Researcher: How does a binder grip a helical surface where greasy side chains lie among charged ones? It has to cover the former while finding partners for the latter. The target is a DUF86 domain-containing protein from Methanosarcinales, and the binder is a 93-residue minibinder.

Target: MTQKDRYLSKFERFIREEEFILTHRIEDEVTERALLYALEVAIEISMDIIAMKIRDMGLKVEDDATNIERITREGILSTSEADFLRQMNGVRNFIVHRYNHLDMDIINEALSRIDELKGIIVKIAEY

Starting binder: MKDEKLEKLLDEVVEVGDEFSGKDNGEIFREVVRMERRRIIRRFGGGSSEEVIEILVRKFIKFVYKYLWRKGADDKFLEKVIELLEKLEEIFS

Predicted complex (target, then binder):
């Protein structure tokens, strides 16, 4: 399996989750759980791609927040792109920890911006 | 039929991306573009509503536009993609 094939495998799964996000709305408990899962997985894939790029550059892979900081220092991302990645990682953490009152405004904003996340991870993968 | 018009539109989007990228750049982008085209076409003739398909095609075209913009593409490429968005609106008008 080539290095490129590893990234493309991640993108195939990301696109599947993105397609679900773009084609469904939260209408009941079932769709809510499905959309939260799809969002969580899409963000996880994005963090995996960042980690894969860190490793490919010969750097030590750390936690997601540190990996975002490291990729930002390489000059690949604008400040706004880096801030967006931090925000999306924060959304995943909200979902995973199931804070007592999950803020659906934050979730809905993240769902609405899934296409922006895709563009940033393509940029990272191509670096 | 809209499916035929949409398939032609999707092919034009792929062509713009290919013309911009050339041989040496954007290999990941080009493969992602082809993955997205395949997934959208798979929905043709299925249970997906026209609204769902329009959303997917619009997001696909916008993804290509943003990539070209970030890469500093000549205005001719950006204008071509805008024309494809207008064609999409005509198909669904």
């Amino acid at each position: 399996m080539t290095q490129k094939d590893r990234y493309l495998s991640k993108f195939e799964r990301f696109i599947r989750e993105e397609e679900f996000i773009l084609t469904h709305r939260i209408e009941d408990e079932v769709t809510e759980r499905a959309l939260l899962y799809a969002l969580e997985v899409a963000i996880e894939i994005s963090m995996d791609i960042i980690a894969m790029k860190i490793r490919d550059m010969g750097l030590k892979v750390e936690d997601d927040a540190t990996n975002i900081e490291r990729i930002t220092r390489e000059g690949i991302l604008s400040t706004s792109e880096a801030d967006f990645l931090r925000q999306m990682n924060g959304v995943r953490n909200f979902i995973v920890h199931r804070y007592n009152h999950l803020d659906m405004d934050i979730i809905n904003e993240a769902l609405s911006r899934i296409d922006e996340l895709k563009g940033i991870i393509v940029k990272i993968a191509e670096y | 039929m809209k499916d035929e018009k949409l398939e032609k539109l999707l092919d034009e989007v792929v062509e713009v991306g290919d013309e911009f990228s050339g041989k040496d750049n954007g290999e990941i982008f080009r493969e992602v573009v082809r993955m997205e085209r395949r997934r959208i076409i798979r929905r043709f003739g299925g249970g997906s509503s026209e609204e769902v398909i329009e959303i997917l095609v619009r997001k696909f075209i916008k993804f290509v536009y943003k990539y070209l913009w970030r890469k500093g593409a000549d205005d001719k490429f950006l204008e071509k993609v805008i024309e494809l968005l207008e064609k999409l609106e005509e198909i669904f008008s």

Modeller: The binder meets that surface with helices 2 and 3. All structures here are computer-generated, and the effects on binding are predictions drawn from them, not measurements.

Researcher: What does K to A at position 59 do?

Modeller: Predicted affinity decreases sharply. This helix 3 lysine lies against target L22 and forms a salt bridge with D115. Alanine has neither the reach nor the charge, which may explain why the mutant finds no reliable placement.

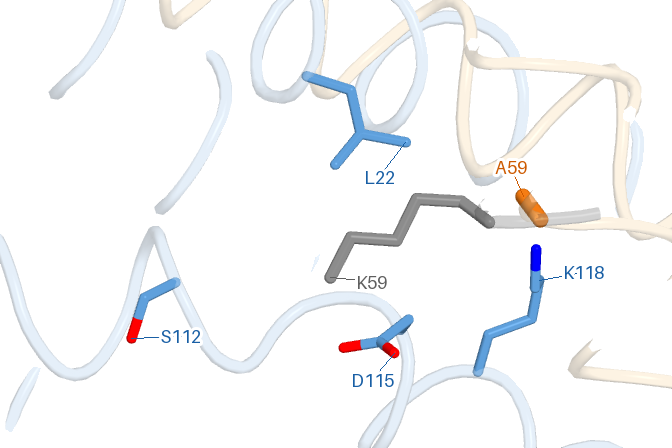
K to A at position 59 near target L22 and D115, with the old side chain gray, the new one orange and target residues blue. These views use one predicted model apiece and draw its polar contacts as dashes; the text counts only contacts that most of the models share.

Researcher: And V to F at position 32, with M to I at position 35?

Modeller: The modelled interface deteriorates badly. On helix 2, V32 touches target F11, while M35 spreads over L8, F11, E12 and I15. Phenylalanine might crowd this patch, but the pose is uncertain and neither swap is isolated.

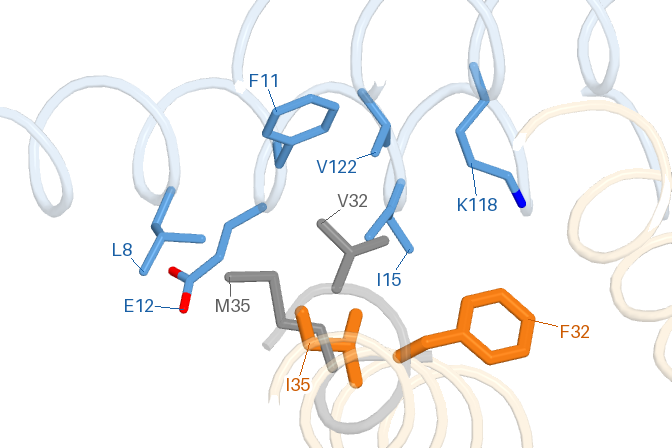
V to F at position 32 and M to I at position 35, near target F11 and I15.

Researcher: What about I to T at position 28, with F to Y at position 63?

Modeller: The pair is predicted to be very harmful. I28 nestles against target L8, F11, A125 and E126, and F63 covers K118, G119 and V122. Each swap puts a hydroxyl into a packed contact, so either could be why docking becomes unreliable.

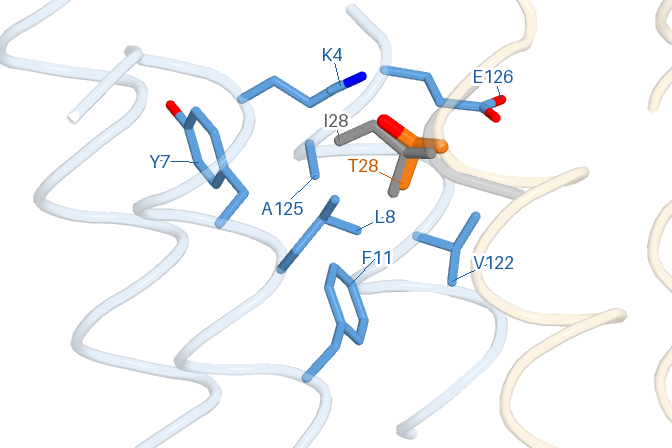
I to T at position 28, near target L8, F11 and A125.

Researcher: How does E to Y at position 36 fare?

Modeller: Predicted affinity decreases steeply, with no dependable pose. On helix 2, E36 touches target I15 and pairs with K118, though it sits near the like-charged E18. Losing the salt bridge and adding bulk may outweigh any relief from repulsion.

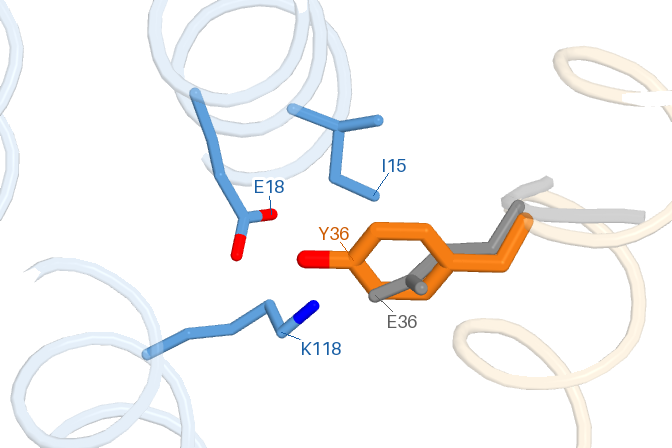
E to Y at position 36, near target I15, E18 and K118.

Researcher: What happens with I to M at position 28?

Modeller: The modelled interface deteriorates greatly, and the binder's placement is unclear. Methionine is still hydrophobic, so the pocket by target L8 and F11 may favor isoleucine's compact, branched shape.

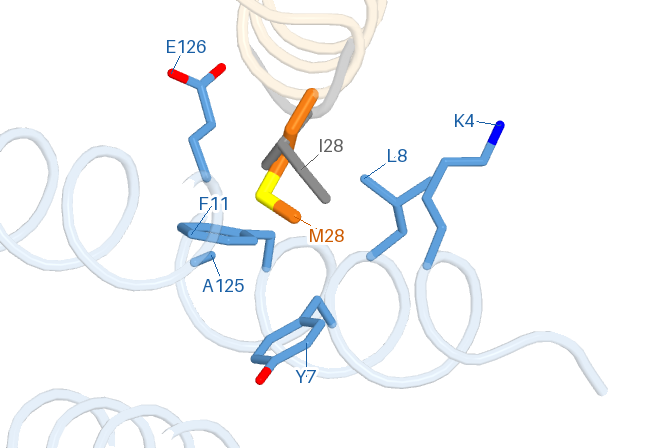
I to M at position 28, near target L8, F11 and A125.

Researcher: And R to Y at position 43?

Modeller: That is predicted to be very harmful. This helix 2 arginine leans on target E19 and forms a salt bridge with it. Tyrosine may be unable to supply a well-placed polar contact instead, though no trustworthy pose is available to check.

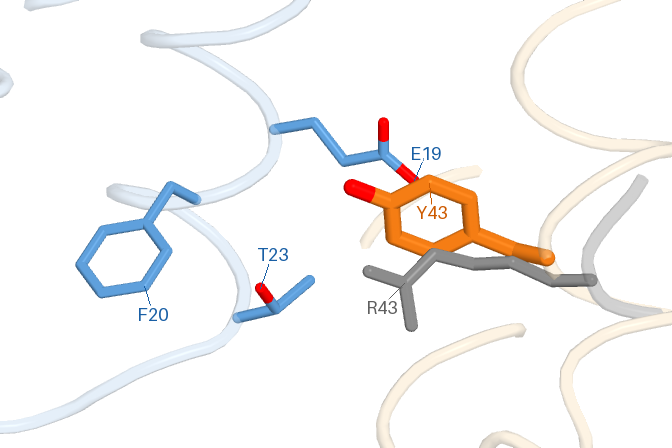
R to Y at position 43, near target E19 and T23.

Researcher: What of E to D at position 31, with F to H at position 63?

Modeller: Predicted affinity decreases heavily, leaving the pose unresolved. Shortening E31 could pull it off target L8, while histidine offers a smaller, more polar cover for G119 and V122. Either might be responsible.

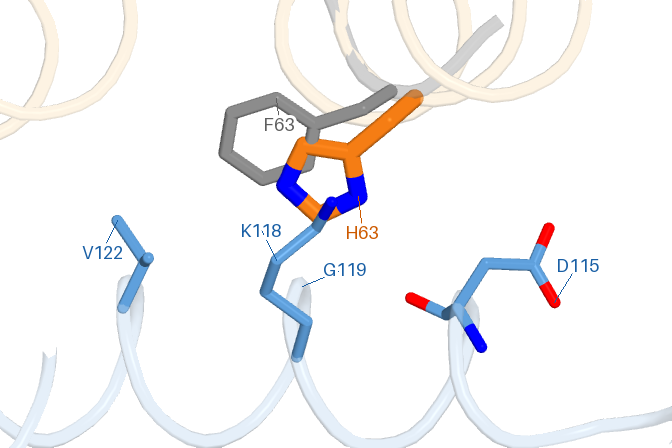
F to H at position 63, near target K118, G119 and V122.

Researcher: What does K to E at position 8 do?

Modeller: The modelled interface deteriorates severely, and no clear docking emerges. The binder's K8 sits on helix 1 without lasting target contact, so the contacts do not explain this.

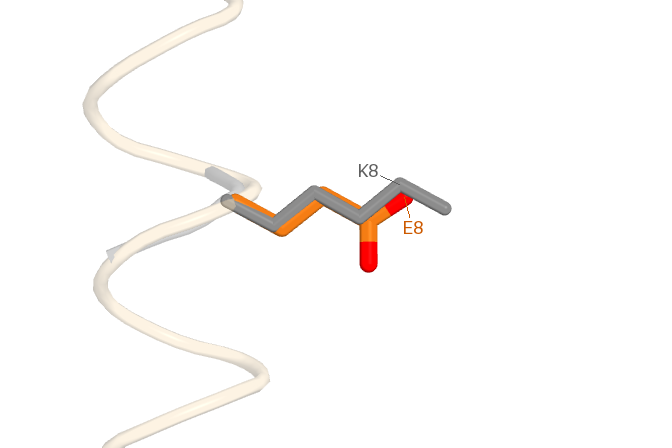
K to E at position 8, with no target residue close enough to draw.

Researcher: And F to L at position 29, with K to R at position 59?

Modeller: Together they are predicted to be very harmful. F29 hydrogen-bonds to target E126 through its backbone, which leucine retains, and arginine preserves the charge facing D115. Altered shape could matter at either site, but the pose is too doubtful to tell.

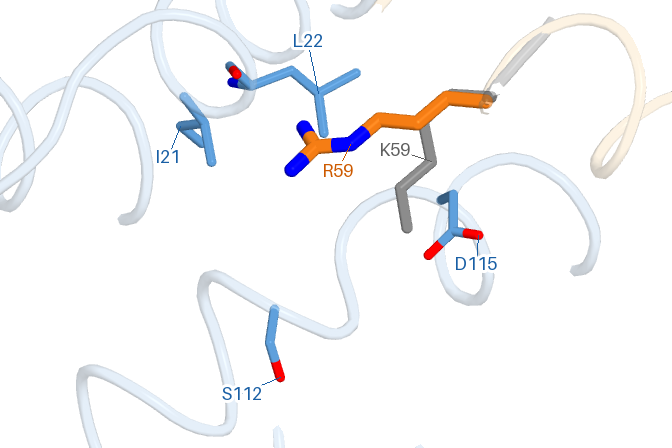
K to R at position 59, near target L22 and D115.

Researcher: How about V to A at position 32, with R to E at position 43?

Modeller: There is a large decrease in predicted affinity, and no convincing pose. Alanine could leave a gap beside target F11, and glutamate would face E19 with a like charge. Both are plausible causes.

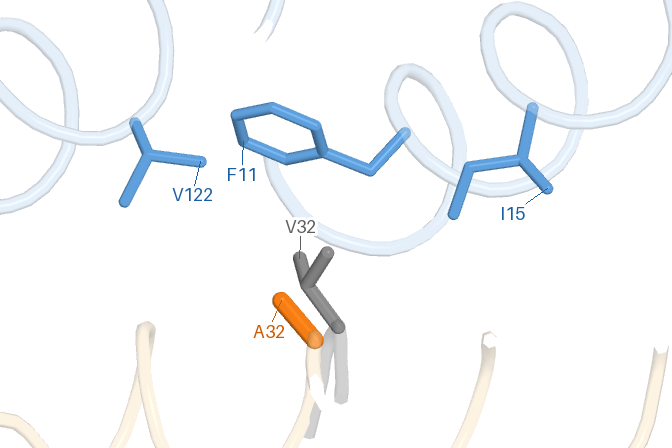
V to A at position 32, near target F11, I15 and V122.

Researcher: What about R to I at position 70?

Modeller: The modelled interface deteriorates drastically, losing any well-defined placement. R70, on helix 3, only grazes target E81 and G119, so its contacts offer little explanation. A greasy side chain may suit this edge poorly.

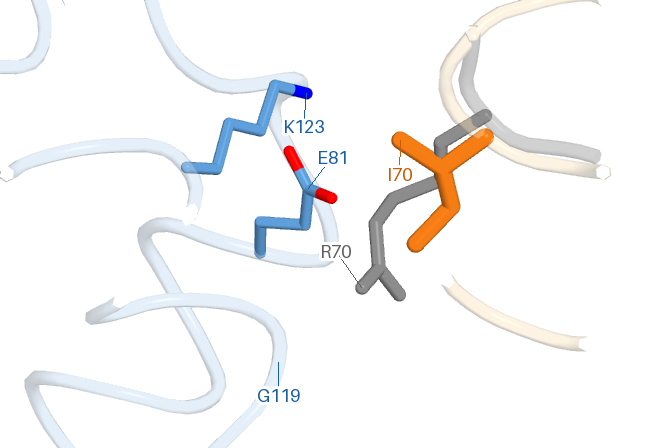
R to I at position 70, near target E81, G119 and K123.

Researcher: And F to N at position 29?

Modeller: It is predicted to be very harmful, with docking left uncertain. Asparagine could still make the backbone hydrogen bond to target E126, so perhaps the ring helps hold this part of helix 2 in position.

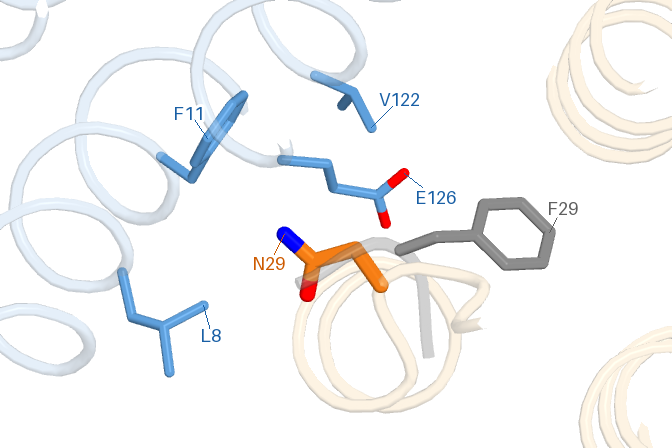
F to N at position 29, near target V122 and E126.

Researcher: What follows from I to L at position 28, with E to N at position 51?

Modeller: Predicted affinity decreases sharply, and the binder has no settled position. Leucine moves the branch point beside target L8 and F11, while E51, on helix 3, only brushes target R25. The methionine result makes position 28 the likelier cause, without proving it.

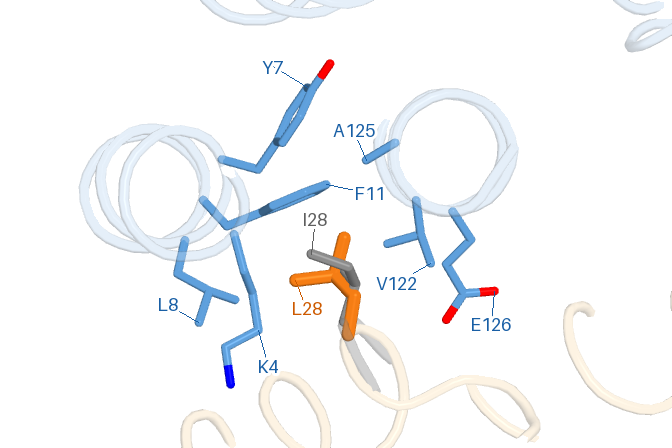
I to L at position 28, near target L8, F11 and A125.

Researcher: How does K to Y at position 71 fare?

Modeller: The modelled interface deteriorates badly, with no credible pose. This helix 3 lysine forms a salt bridge with target E126. Tyrosine removes the charge and adds a rigid ring, either of which could hurt.

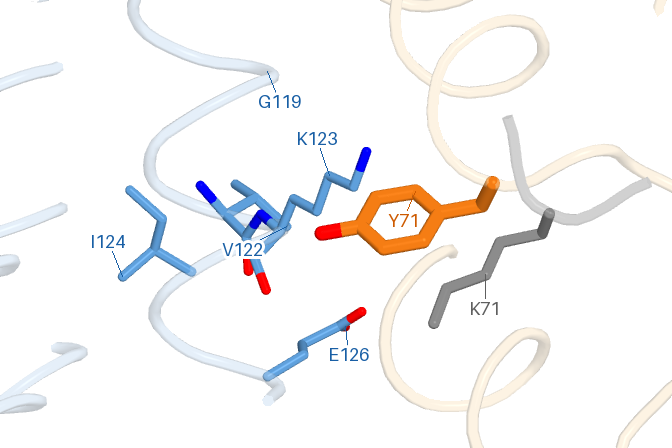
K to Y at position 71, near target K123 and E126.

Researcher: And V to I at position 57, with R to I at position 70?

Modeller: The combination is predicted to be very harmful, again without reliable docking. V57, on helix 3, makes no persistent target contact, and enlarging it does not rescue isoleucine at 70. The starting design remains the running best.

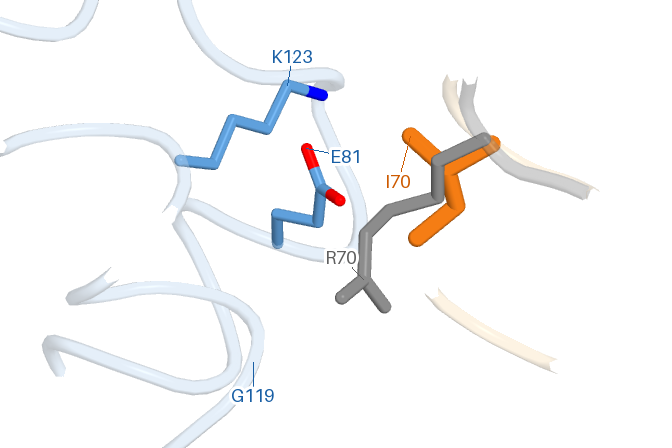
R to I at position 70, near target E81, G119 and K123.

Researcher: What does R to T at position 70 do?

Modeller: Predicted affinity increases, and this mutant becomes the running best. Arginine's glancing contacts with target E81 and G119 give way to a light touch on K123, too little to explain the gain. A small polar residue may suit this edge better than a long charged or greasy one.

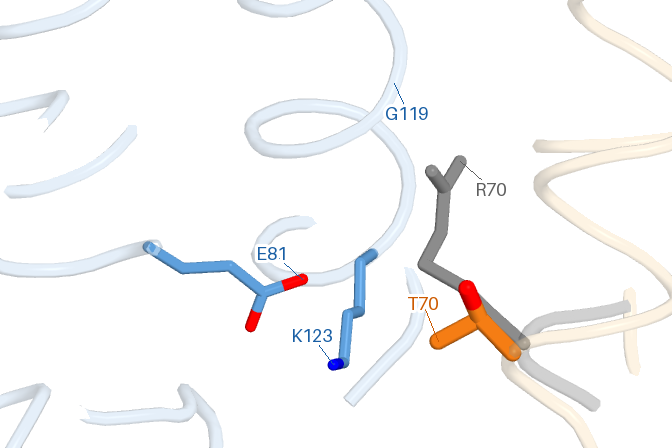
R to T at position 70, near target E81, G119 and K123.

Researcher: With T70 carried forward, what about R to N at position 43?

Modeller: The modelled interface deteriorates greatly. In the running best, R43 rests on target E19 and T23 and pairs with E19's charge. Asparagine keeps no lasting contact and the binder docks differently, suggesting that a hold on E19 helps orient it.

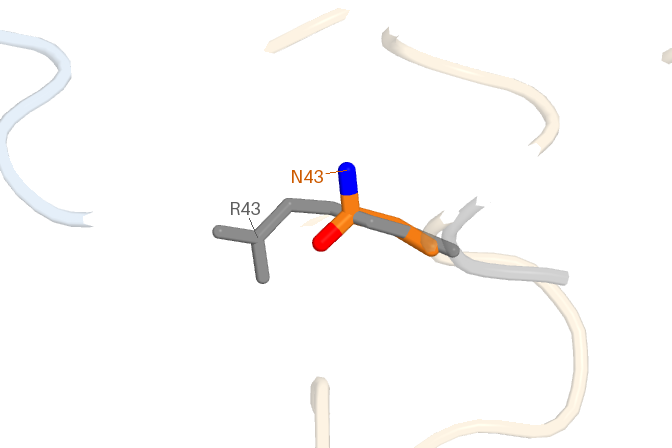
R to N at position 43, with no target residue close enough to draw.

Researcher: And M to R at position 35?

Modeller: That is predicted to be very harmful, and the pose becomes doubtful. Arginine could in principle pair with target E12, but it brings charge to where methionine covers L8, F11 and I15, which is probably costly.

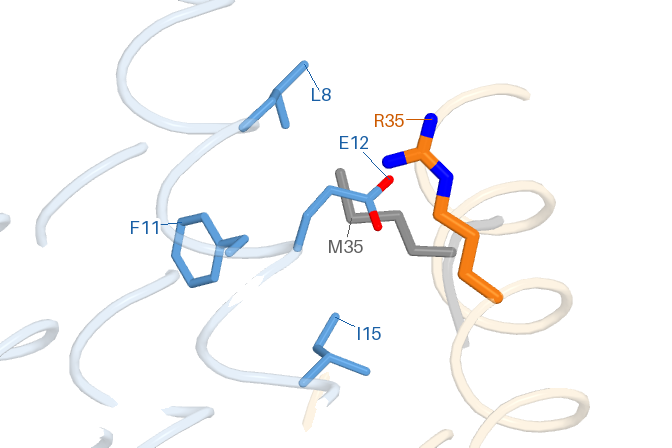
M to R at position 35, near target L8, F11, E12 and I15.

Researcher: What about M to I at position 35, with R to H at position 43?

Modeller: The modelled interface improves greatly over the running best, and both swaps are kept. I35 retains target E12 and I15 but releases L8 and F11. H43 stays against E19, with a hydrogen bond replacing the salt bridge, and leaves T23.

Elsewhere, binder I28 trades target Y7 for K4, L56 gains E19, R39 leaves I15, and K59 loses its salt bridge with D115. The helices may be seating better, but neither swap can take sole credit. The result does cast suspicion on F32 in the earlier mutant containing I35, although the background differed.

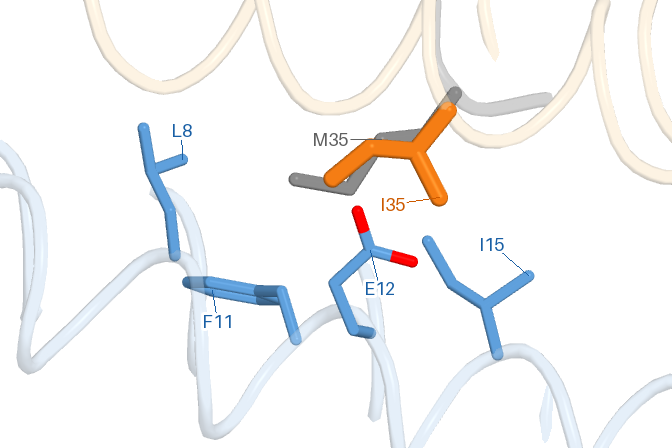
M to I at position 35, near target L8, F11, E12 and I15.

Researcher: Which design is best overall?

Modeller: The one carrying I35, H43 and T70. Its predicted affinity is far above the start's, and its interface is modelled with confidence.

Final binder: MKDEKLEKLLDEVVEVGDEFSGKDNGEIFREVVRIERRRIIRHFGGGSSEEVIEILVRKFIKFVYKYLWTKGADDKFLEKVIELLEKLEEIFS

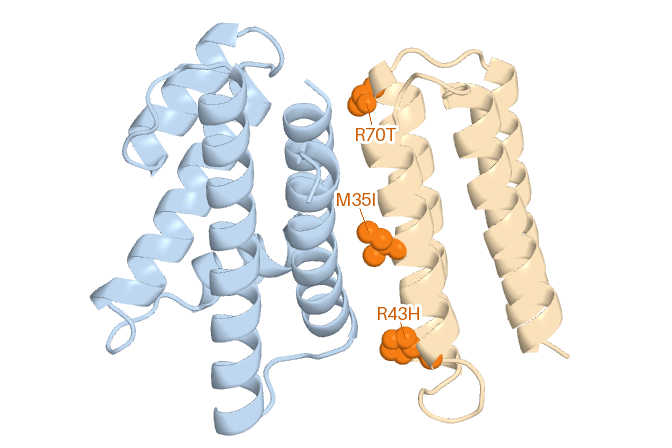
The final complex, with the target pale blue, the binder pale orange and side chains that differ from the start as orange spheres.

Researcher: So what does this target want from a binder?

Modeller: The predictions favor a closely fitted hydrophobic center. Binder I28 and V32 cover target F11, I35 meets I15, F29, F63 and Y67 gather around V122, and L56 and K59 rest on L22.

Around that center, they favor complementary polar groups. Binder E27 and E36 pair with target K4 and K118, while R38, R39 and K66 pair with E12, E19 and D115. Position 43 seems to need a side chain that reaches and bonds to E19, as histidine or arginine does, and position 70 does best with small, polar threonine.

They argue against reshaping I28, putting arginine at 35 or isoleucine at 70, trimming K59 to alanine, replacing F29 with asparagine, and placing tyrosine at 36, 43 or 71. Even reversing the charge at binder position 8, away from the interface, is predicted to be harmful.